The starting design was a 65-residue helical minibinder, modelled against a FAS1-like dehydratase domain-containing protein.

Target: MRFFEDLQVGQRRELGSYMFTAEEIKRFAQQFDPQRFHLDEEEGRNSLFGGLAASGWHVGSVCMKLIVADNQRLAEIARSRGEAIAVGGPSPGFRELRWLKPVLAGDTITFSSEIDSLRASASRPQWGILQARNTGTNQRGELVFSVLASAFVPRRNNG

Starting design: MNVFDMSEEELDKFLDDYYKKFGSYDPLADFKLEMRMMAEDKDPDALETLKKRGMDKLVKFIYGE

A model of the two together, with the target as the first chain:
């Protein structure tokens, strides 16, 4: 996680990639979203998705997993340099969640985050609020996932 | 910075309620809350819709403890 003072609107970071294998799509769907077109290749091909499709919940979960992983990476970098570690706060909300295209078995999705806005908390001087657009793009360059997410971010100076 | 429509009071209440319930920042609890928010953003009756679709494990994950 970064400190509020180190953030700037328009900053981008690549969060990483994830390959949606048929095995992983079915494993997630079996537990959380057991629709036939997420569990069976023929049903997927015959559906509006045109193939075995990942649950939208699976796509969103991977995005959040990669955000957490990237924040852990930044914390480790700060620790190795003897710097203060920014510990983030919870998300107060989402806007504009979109599953724009099917994610099919064999697709690799690359997730990115771009800072949309920053707001210092007037009443809680240890916090700022980050709003970022998190996106997923497939191996063909197509946007498949988008959300405007928010989180509490620590302030280095506490107001 | 008028891109997020929550008031200072709403943000304060959210933060207080979160820490009262969970004691500290908990990434798993936050993830479950985020999934709930995504569901309700798409469908105000998300709990009932997910139940009707037989997604009982997802319902337990995002609405239950």
């Amino acid at each position: 996680m970064r400190f509020f003072e180190d953030l700037q609107v328009g900053q981008r970071r690549e969060l990483g990639s994830y390959m949606f294998t048929a095995e992983e799509i079915k494993r997630f769907a079996q537990q959380f979203d057991p629709q036939r077109f997420h569990l069976d290749e023929e049903e997927g091909r015959n559906s509006l998705f045109g193939g075995l499709a990942a649950s939208g919940w699976h796509v969103g979960s991977v995005c959040m997993k990669l955000i957490v992983a990237d924040n852990q990476r930044l914390a480790e970098i700060a620790r190795s340099r003897g710097e203060a570690i920014a510990v983030g706060g919870p998300s107060p909300g989402f806007r504009e969640l979109r599953w724009l295209k099917p994610v099919l078995a064999g697709d690799t999705i690359t997730f990115s985050s771009e800072i949309d806005s920053l707001r210092a908390s007037a009443s809680r001087p240890q916090w700022g609020i980050l709003q970022a657009r998190n996106t997923g793009t497939n191996q063909r360059g197509e946007l498949v996932f988008s959300v405007l997410a928010s989180a509490f971010v620590p302030r280095r100076n506490n107001g | 910075m008028n891109v997020f429509d929550m008031s200072e009071e709403e943000l304060d209440k959210f933060l207080d309620d979160y820490y009262k319930k969970f004691g500290s920042y908990d990434p798993l609890a936050d993830f479950k809350l985020e999934m709930r928010m995504m569901a309700e953003d798409k469908d105000p009756d998300a709990l009932e819709t997910l139940k009707k679709r037989g997604m009982d494990k997802l319902v337990k994950f995002i609405y239950g403890e």

The binder's first helix laid Leu11, Phe14 and Leu15 over a patch formed by target Pro90, Pro92 and Phe152, while its acidic side chains paired with target Arg119 and Arg124. The second helix rested against target Trp57, Met64 and Phe94, and the fourth reached target Phe32. All structures and outcomes here are computed predictions, unverified by experiment.

Each candidate was built from and compared with the template, the best design up to that point. Residues below are the binder's unless assigned to the target.

## Candidate 1

The predicted verdict on M1L+E8N was detrimental. No reliable binding pose emerged. Met1 had made no steady contact, but Glu8 had formed a salt bridge with target Arg119 and hydrogen bonds to target Ser123 and the Ala122 backbone. Asparagine is shorter and uncharged, so losing the bridge was a plausible cause.

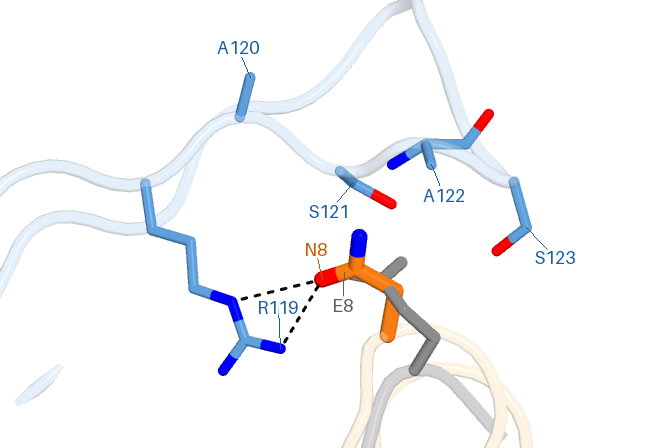
E8N beside target Arg119, Ala122 and Ser123, with the old side chain gray, the new one orange and target residues blue. Only one of the repeated predictions is pictured each time, with dashes for its possible hydrogen bonds; only those that persist from model to model count as bonds in the text.

## Candidate 2

Predicted binding after F14Y+M37A+K57R was reduced. The model could not place the binder with confidence. Phe14 had covered target Pro90 to Pro92 and Phe152, Met37 target Pro92 to Phe94, and Lys57 had touched target Gln31. A hydroxyl on a largely nonpolar patch, or the gap left by alanine, may have been costly.

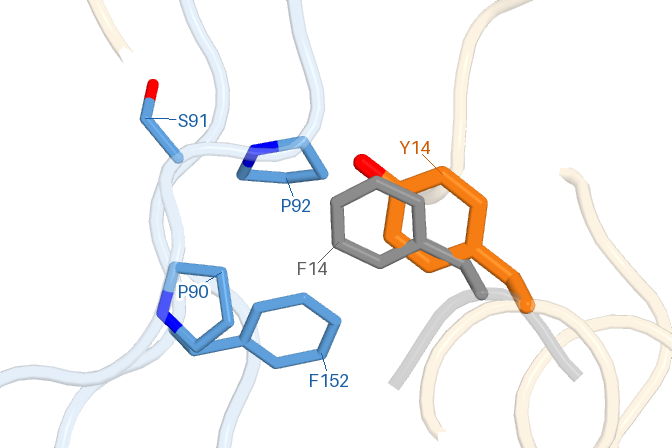
F14Y with target Pro90, Ser91, Pro92 and Phe152.

## Candidate 3

After M6E+G54W, the binder was predicted to bind more loosely. Its position became uncertain. Met6 had hydrogen-bonded to target Arg119 through its backbone, which glutamate could also do, and Gly54 had no steady contact. The contacts did not explain the result, though replacing a loop glycine can strain a fold.

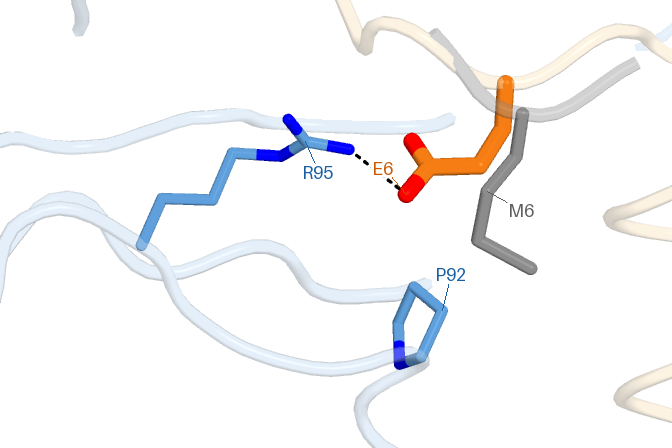
M6E with target Pro92 and Arg95.

## Candidate 4

The E8A+L15A variant was predicted to be detrimental. It had no dependable pose. Alanine could supply neither Glu8's salt bridge nor the bulk that Leu15 had set against target Pro90, Trp127 and Phe152, so either loss could have mattered.

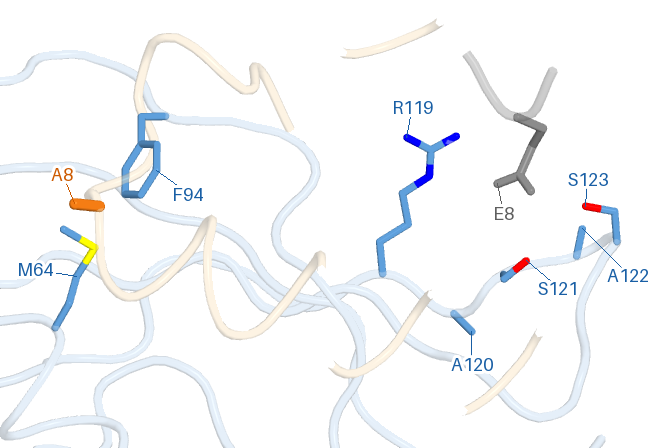
E8A, laid onto the template's pose, near target Arg119, Ala122 and Ser123.

## Candidate 5

Binding after D30N+E34Q was tentatively predicted to fall. The arrangement of the complex was unresolved. Asp30 had touched target Pro90 and hydrogen-bonded to the target's Ser91 backbone, while Glu34 lay against target Met64 and Ser91. Amides of similar size could in principle do the same, leaving the decline unexplained.

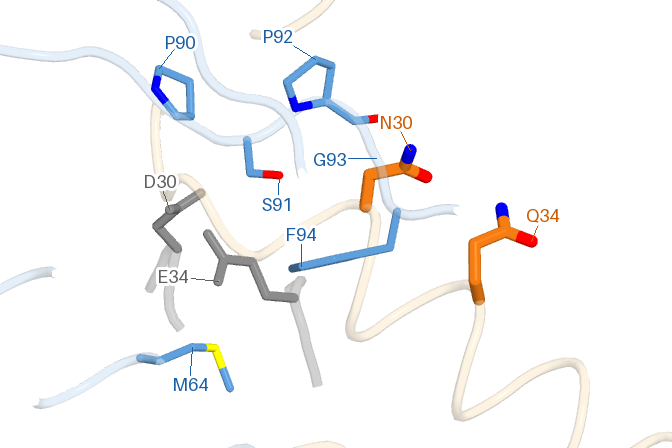
D30N+E34Q, laid onto the template's pose, with target Met64, Pro90 and Ser91.

## Candidate 6

After E8D+D41E, the binder was expected to bind tighter. Asp8 kept the salt bridge to target Arg119. Asp41 had only grazed the target, whereas the longer Glu41 lay against target Arg95 and hydrogen-bonded to the target's Glu96 backbone. Extra reach there, with charge preserved at position 8, may explain the gain. This candidate became the template.

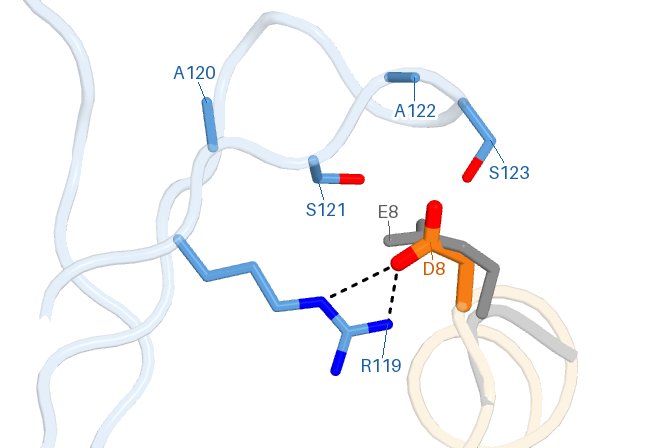
E8D with target Arg119, Ala122 and Ser123.

## Candidate 7

For F4W+Y19L, the computed verdict was strongly detrimental. No trustworthy pose was found. Phe4 had sat against target Arg95, Gln131 and Leu148, and Tyr19 against target Pro90. Tryptophan may have been too bulky, and leucine gave up an aromatic face of the kind that suits proline.

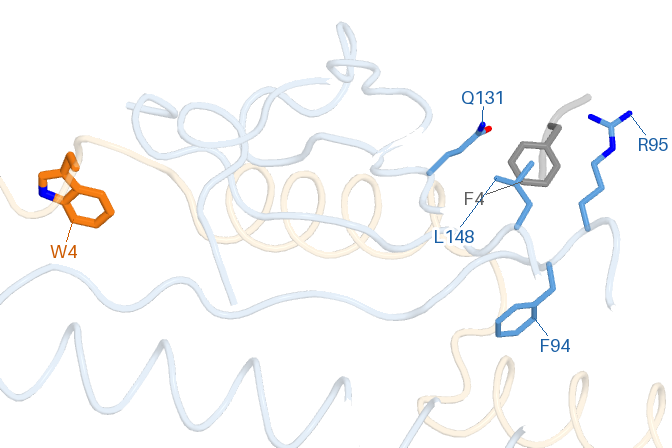
F4W, laid onto the template's pose, with target Arg95, Gln131 and Leu148.

## Candidate 8

Predicted binding after F14Y+Y25W+K42E dropped sharply. The binder had no clear placement. Besides adding the hydroxyl at position 14 again, this enlarged the ring that had touched target Gly89 and Pro90. It also reversed the charge of Lys42, which had hydrogen-bonded to the target's Leu97 backbone and leaned on target Trp99. These effects could not be separated.

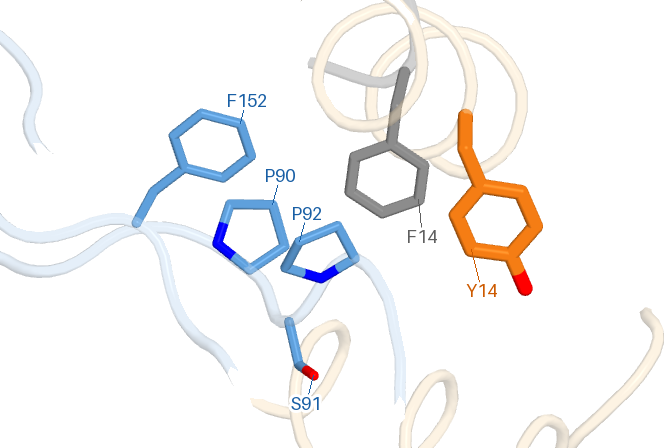
F14Y, laid onto the template's pose, with target Pro90, Pro92 and Phe152.

## Candidate 9

After F14L+R53Q, the binder was predicted to bind far more loosely. The pose was again doubtful. Arg53 had only brushed target Asp33 and Gln35, so suspicion fell mainly on Phe14, whose flat ring probably fitted the target's prolines better than leucine could.

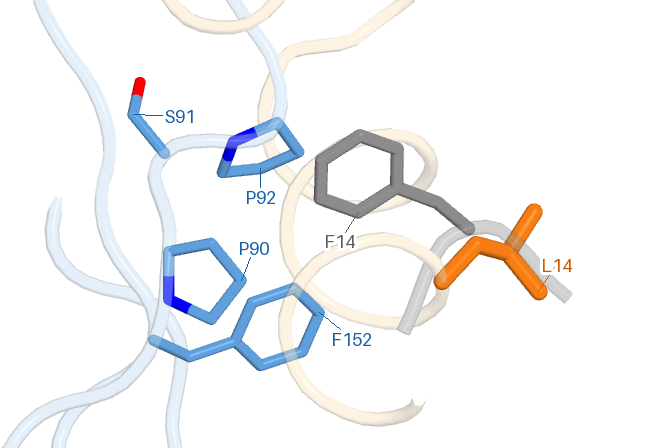
F14L, laid onto the template's pose, with target Pro90, Pro92 and Phe152.

## Candidate 10

The F31L+M35L variant came out as detrimental in the prediction. It yielded no convincing complex. Phe31 had rested on target Ser61 and Met64, and Met35 on target Trp57. Leucine kept both sites hydrophobic, suggesting that shape and reach mattered too.

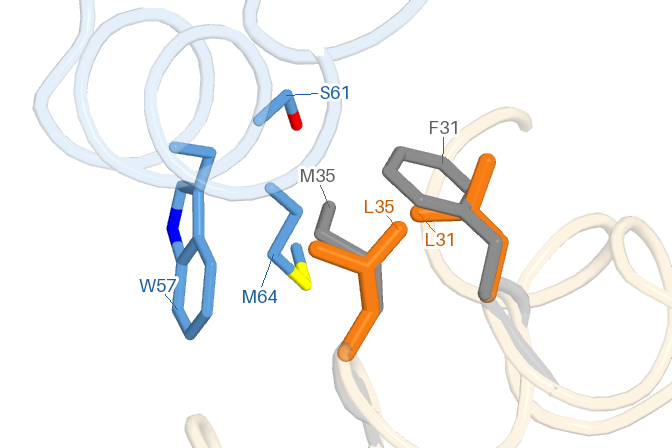
F31L+M35L with target Trp57, Ser61 and Met64.

## Candidate 11

Binding after F4M+M37H was tentatively predicted to improve. Met4 traded the phenylalanine's contacts with target Arg95 and Leu148 for a place along target Ser117 to Arg119 and Ile129 to Gln131, with a backbone hydrogen bond to target Arg119. A flexible chain may suit these strands better than a rigid ring. His37 kept the methionine's packing against target Pro92 and Phe94 and added hydrogen bonds to the target backbone at Ser91 and Gly93. Both replacements entered the template.

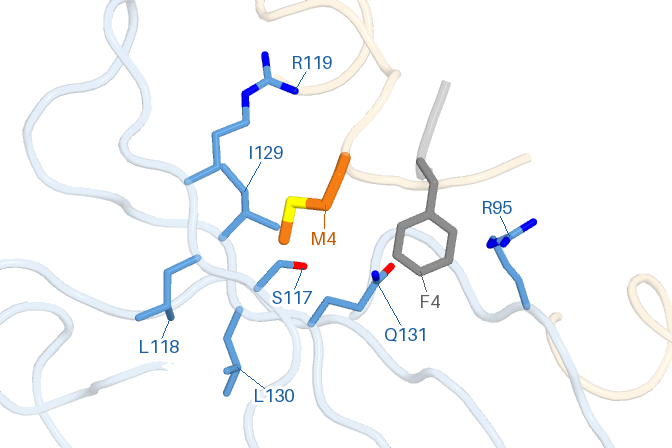
F4M with target Ser117, Arg119, Ile129 and Gln131.

## Candidate 12

After F14Y+L15F+M38L, the binder was expected to bind much more weakly. No pose could be trusted. Phe14 and Leu15 had shared target Pro90 and Phe152, so enlarging both may have crowded that patch. Met38 had reached among target Trp57, Gly60, Met64, Phe94 and Leu97, where branched leucine might fit poorly.

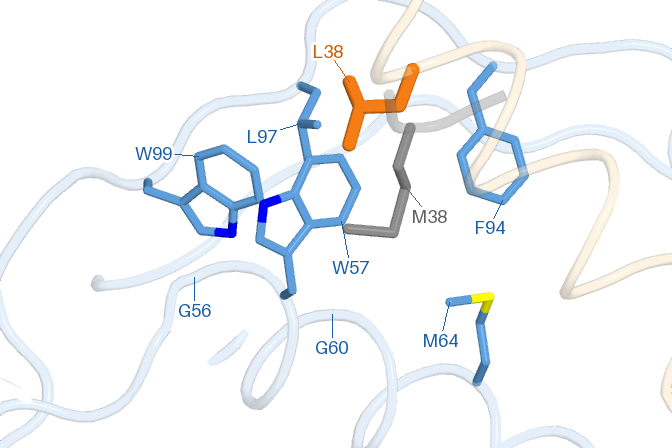
M38L, laid onto the template's pose, with target Trp57, Met64, Phe94 and Leu97.

## Candidate 13

The predicted verdict on D8L+E41R+L58E was severely detrimental. The binder's placement was unreliable. The replacements removed the acid paired with target Arg119, put a positive charge beside target Arg95, and put a negative one where Leu58 had met target Phe32 and Trp57. Any of these could have hurt.

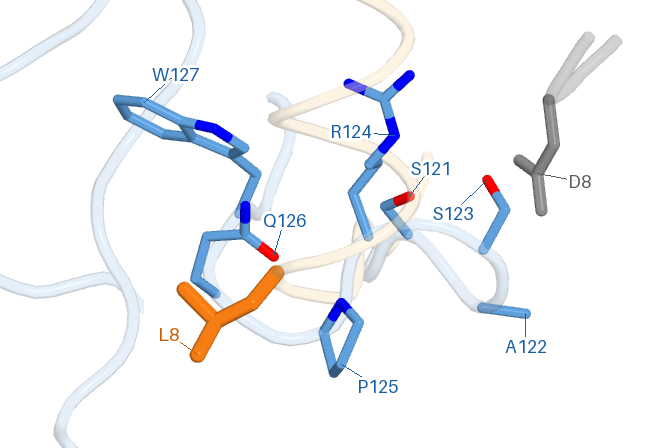
D8L, laid onto the template's pose, near target Ala122, Ser123 and Arg124.

## Candidate 14

Computed binding after E34M+L58F improved. Met34 kept the glutamate's contacts with target Met64 and Phe94, though not Ser91, and probably suited these nonpolar neighbours better. Phe58 offered a ring to target Phe32 and Trp57, the leucine's former partners. Nearby, Met35 shifted from target Trp57 to Gly60, Met38 reached target Phe145, and Lys42 lost its hydrogen bond. The pair was carried forward.

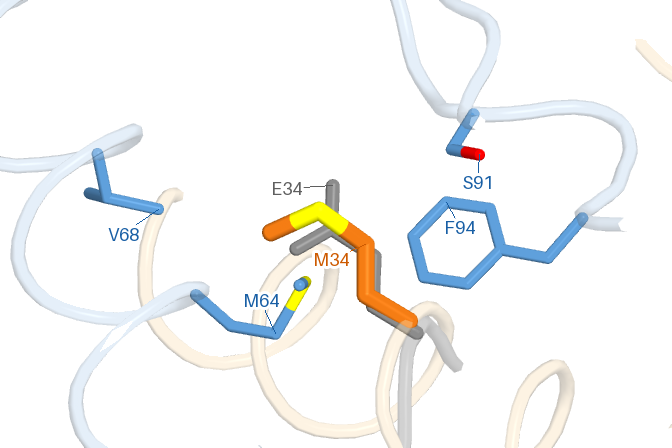
E34M with target Met64, Ser91 and Phe94.

## Candidate 15

After V3L+F58Q, the binder was predicted to bind far less tightly. The model settled on no credible pose. Val3 had fitted against target Pro92, Gly93 and Ser150, perhaps with little room to spare. Glutamine at position 58, like glutamate earlier, placed a polar group at the target's aromatic patch.

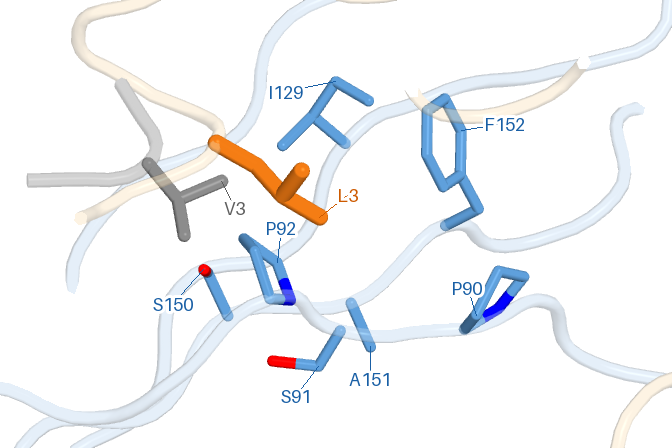
V3L with target Pro92, Ser150 and Phe152.

## Candidate 16

The N2D+K42A+L47K variant was predicted to be beneficial. Asp2 only skimmed target Arg95, which Asn2 had packed against, and position 47 remained off the interface. Ala42 touched target Trp57 and Trp99 in place of the lysine's Leu97 and Trp99, while Glu41 picked up target Leu97. A small nonpolar residue may sit comfortably by the tryptophans, though the contacts did not clearly account for the gain. All three joined the template.

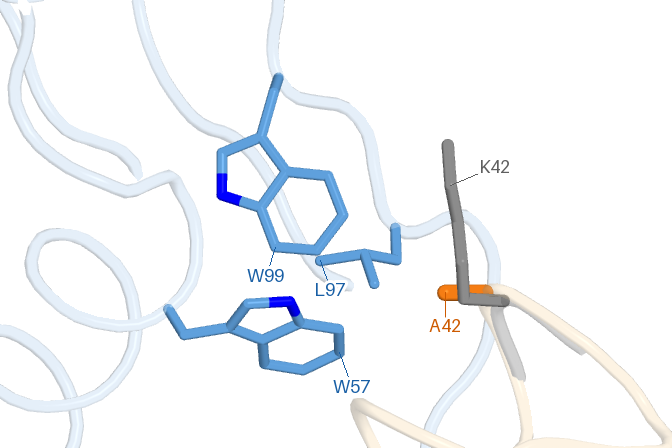
K42A with target Trp57, Leu97 and Trp99.

## Candidate 17

Binding after F22Y+S24A was tentatively predicted to be unchanged. Neither position touched the target steadily, before or after. Asp8 gained a hydrogen bond to the target's Ser123 backbone without evident benefit, and the template stayed as it was.

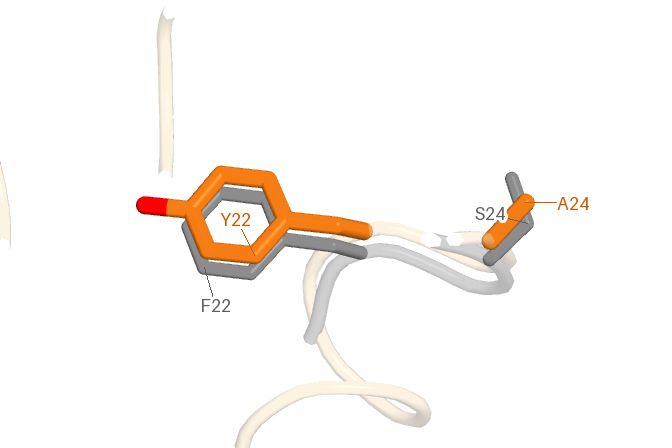
F22Y+S24A, with no target residue close enough to be drawn.

## Candidate 18

After F22Y+L28E+D30R, the binder was predicted to bind tighter. Positions 22 and 28 stayed clear of the target. Arg30 still touched target Pro90 but exchanged the aspartate's hydrogen bond to target Ser91 for bonds to the target backbone at Gly88 and Gly89, a fitting role for a long hydrogen-bond donor. Met34 reached target Ile67, and His37 lost its bond to target Gly93. Arg30 was the likeliest contributor, although it was not tested alone. This candidate became the template.

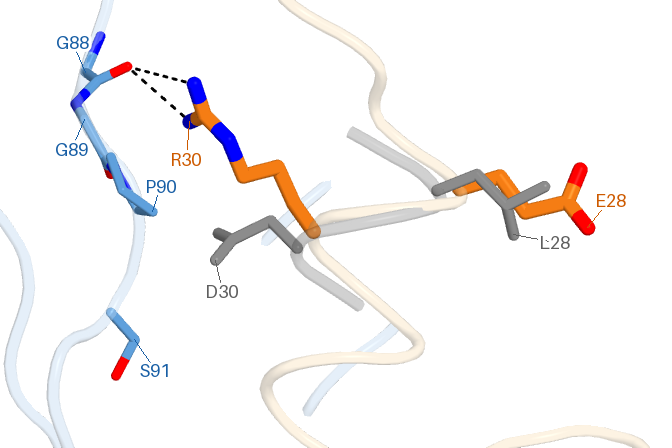
L28E+D30R with target Gly88, Gly89, Pro90 and Ser91.

## Candidate 19

For D2N+M34E+A42K, the computed verdict was strongly detrimental. These reversions restored Asn2's contact with target Arg95 and Lys42's hydrogen bond to the target's Leu97 backbone. However, Lys42 now sat near the like-charged target Arg98, Glu34 returned a charge to target Met64 and Phe94 without reaching Ile67, and Arg30 lost its bond to target Gly88. Poorly placed charges may have outweighed the recovered contacts.

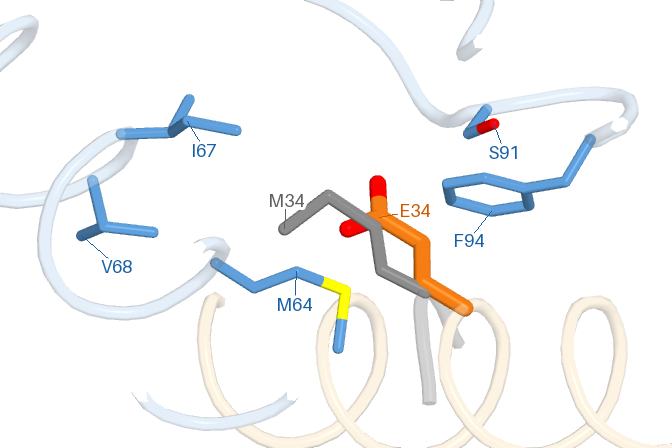
M34E with target Met64, Ile67, Ser91 and Phe94.

## The resulting design

Candidate 18 was the best overall, with a confidently modelled interface and predicted binding far better than the start. It carried N2D+F4M+E8D+F22Y+L28E+D30R+E34M+M37H+D41E+K42A+L47K+L58F.

Final design: MDVMDMSDEELDKFLDDYYKKYGSYDPEARFKLMMRHMAEEADPDAKETLKKRGMDKFVKFIYGE

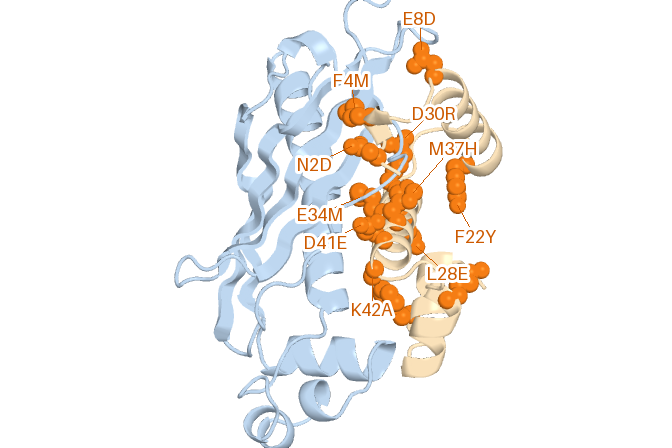
The whole final complex, with the target pale blue, the binder pale orange and side chains that differ from the start as orange spheres.

## What the target wants

Replacements always came in groups, so preferences at single positions are inferences. The predictions favored Phe14 and Leu15 over the target's Pro90, Pro92 and Phe152 patch, with Leu11, Tyr18 and Tyr19 alongside. They favored an acid at position 8 for target Arg119 and flexible Met4 along the neighbouring strands, while Asp12 and Asp16 paired with target Arg124.

On the second helix, the predictions favored Phe31, Met34, Met35 and Met38 across the surface around target Trp57, Met64 and Phe94, with small Ala42 at its edge. Arg30, His37 and Glu41 supplied hydrogen bonds to the target's loop backbone, and Phe58 suited target Phe32 and Trp57.

The predictions disfavored candidates that removed the charge at position 8, replaced Phe14 even with tyrosine, enlarged positions 3 or 4, put leucine at 31, 35 or 38, or placed polar side chains at 34 or 58.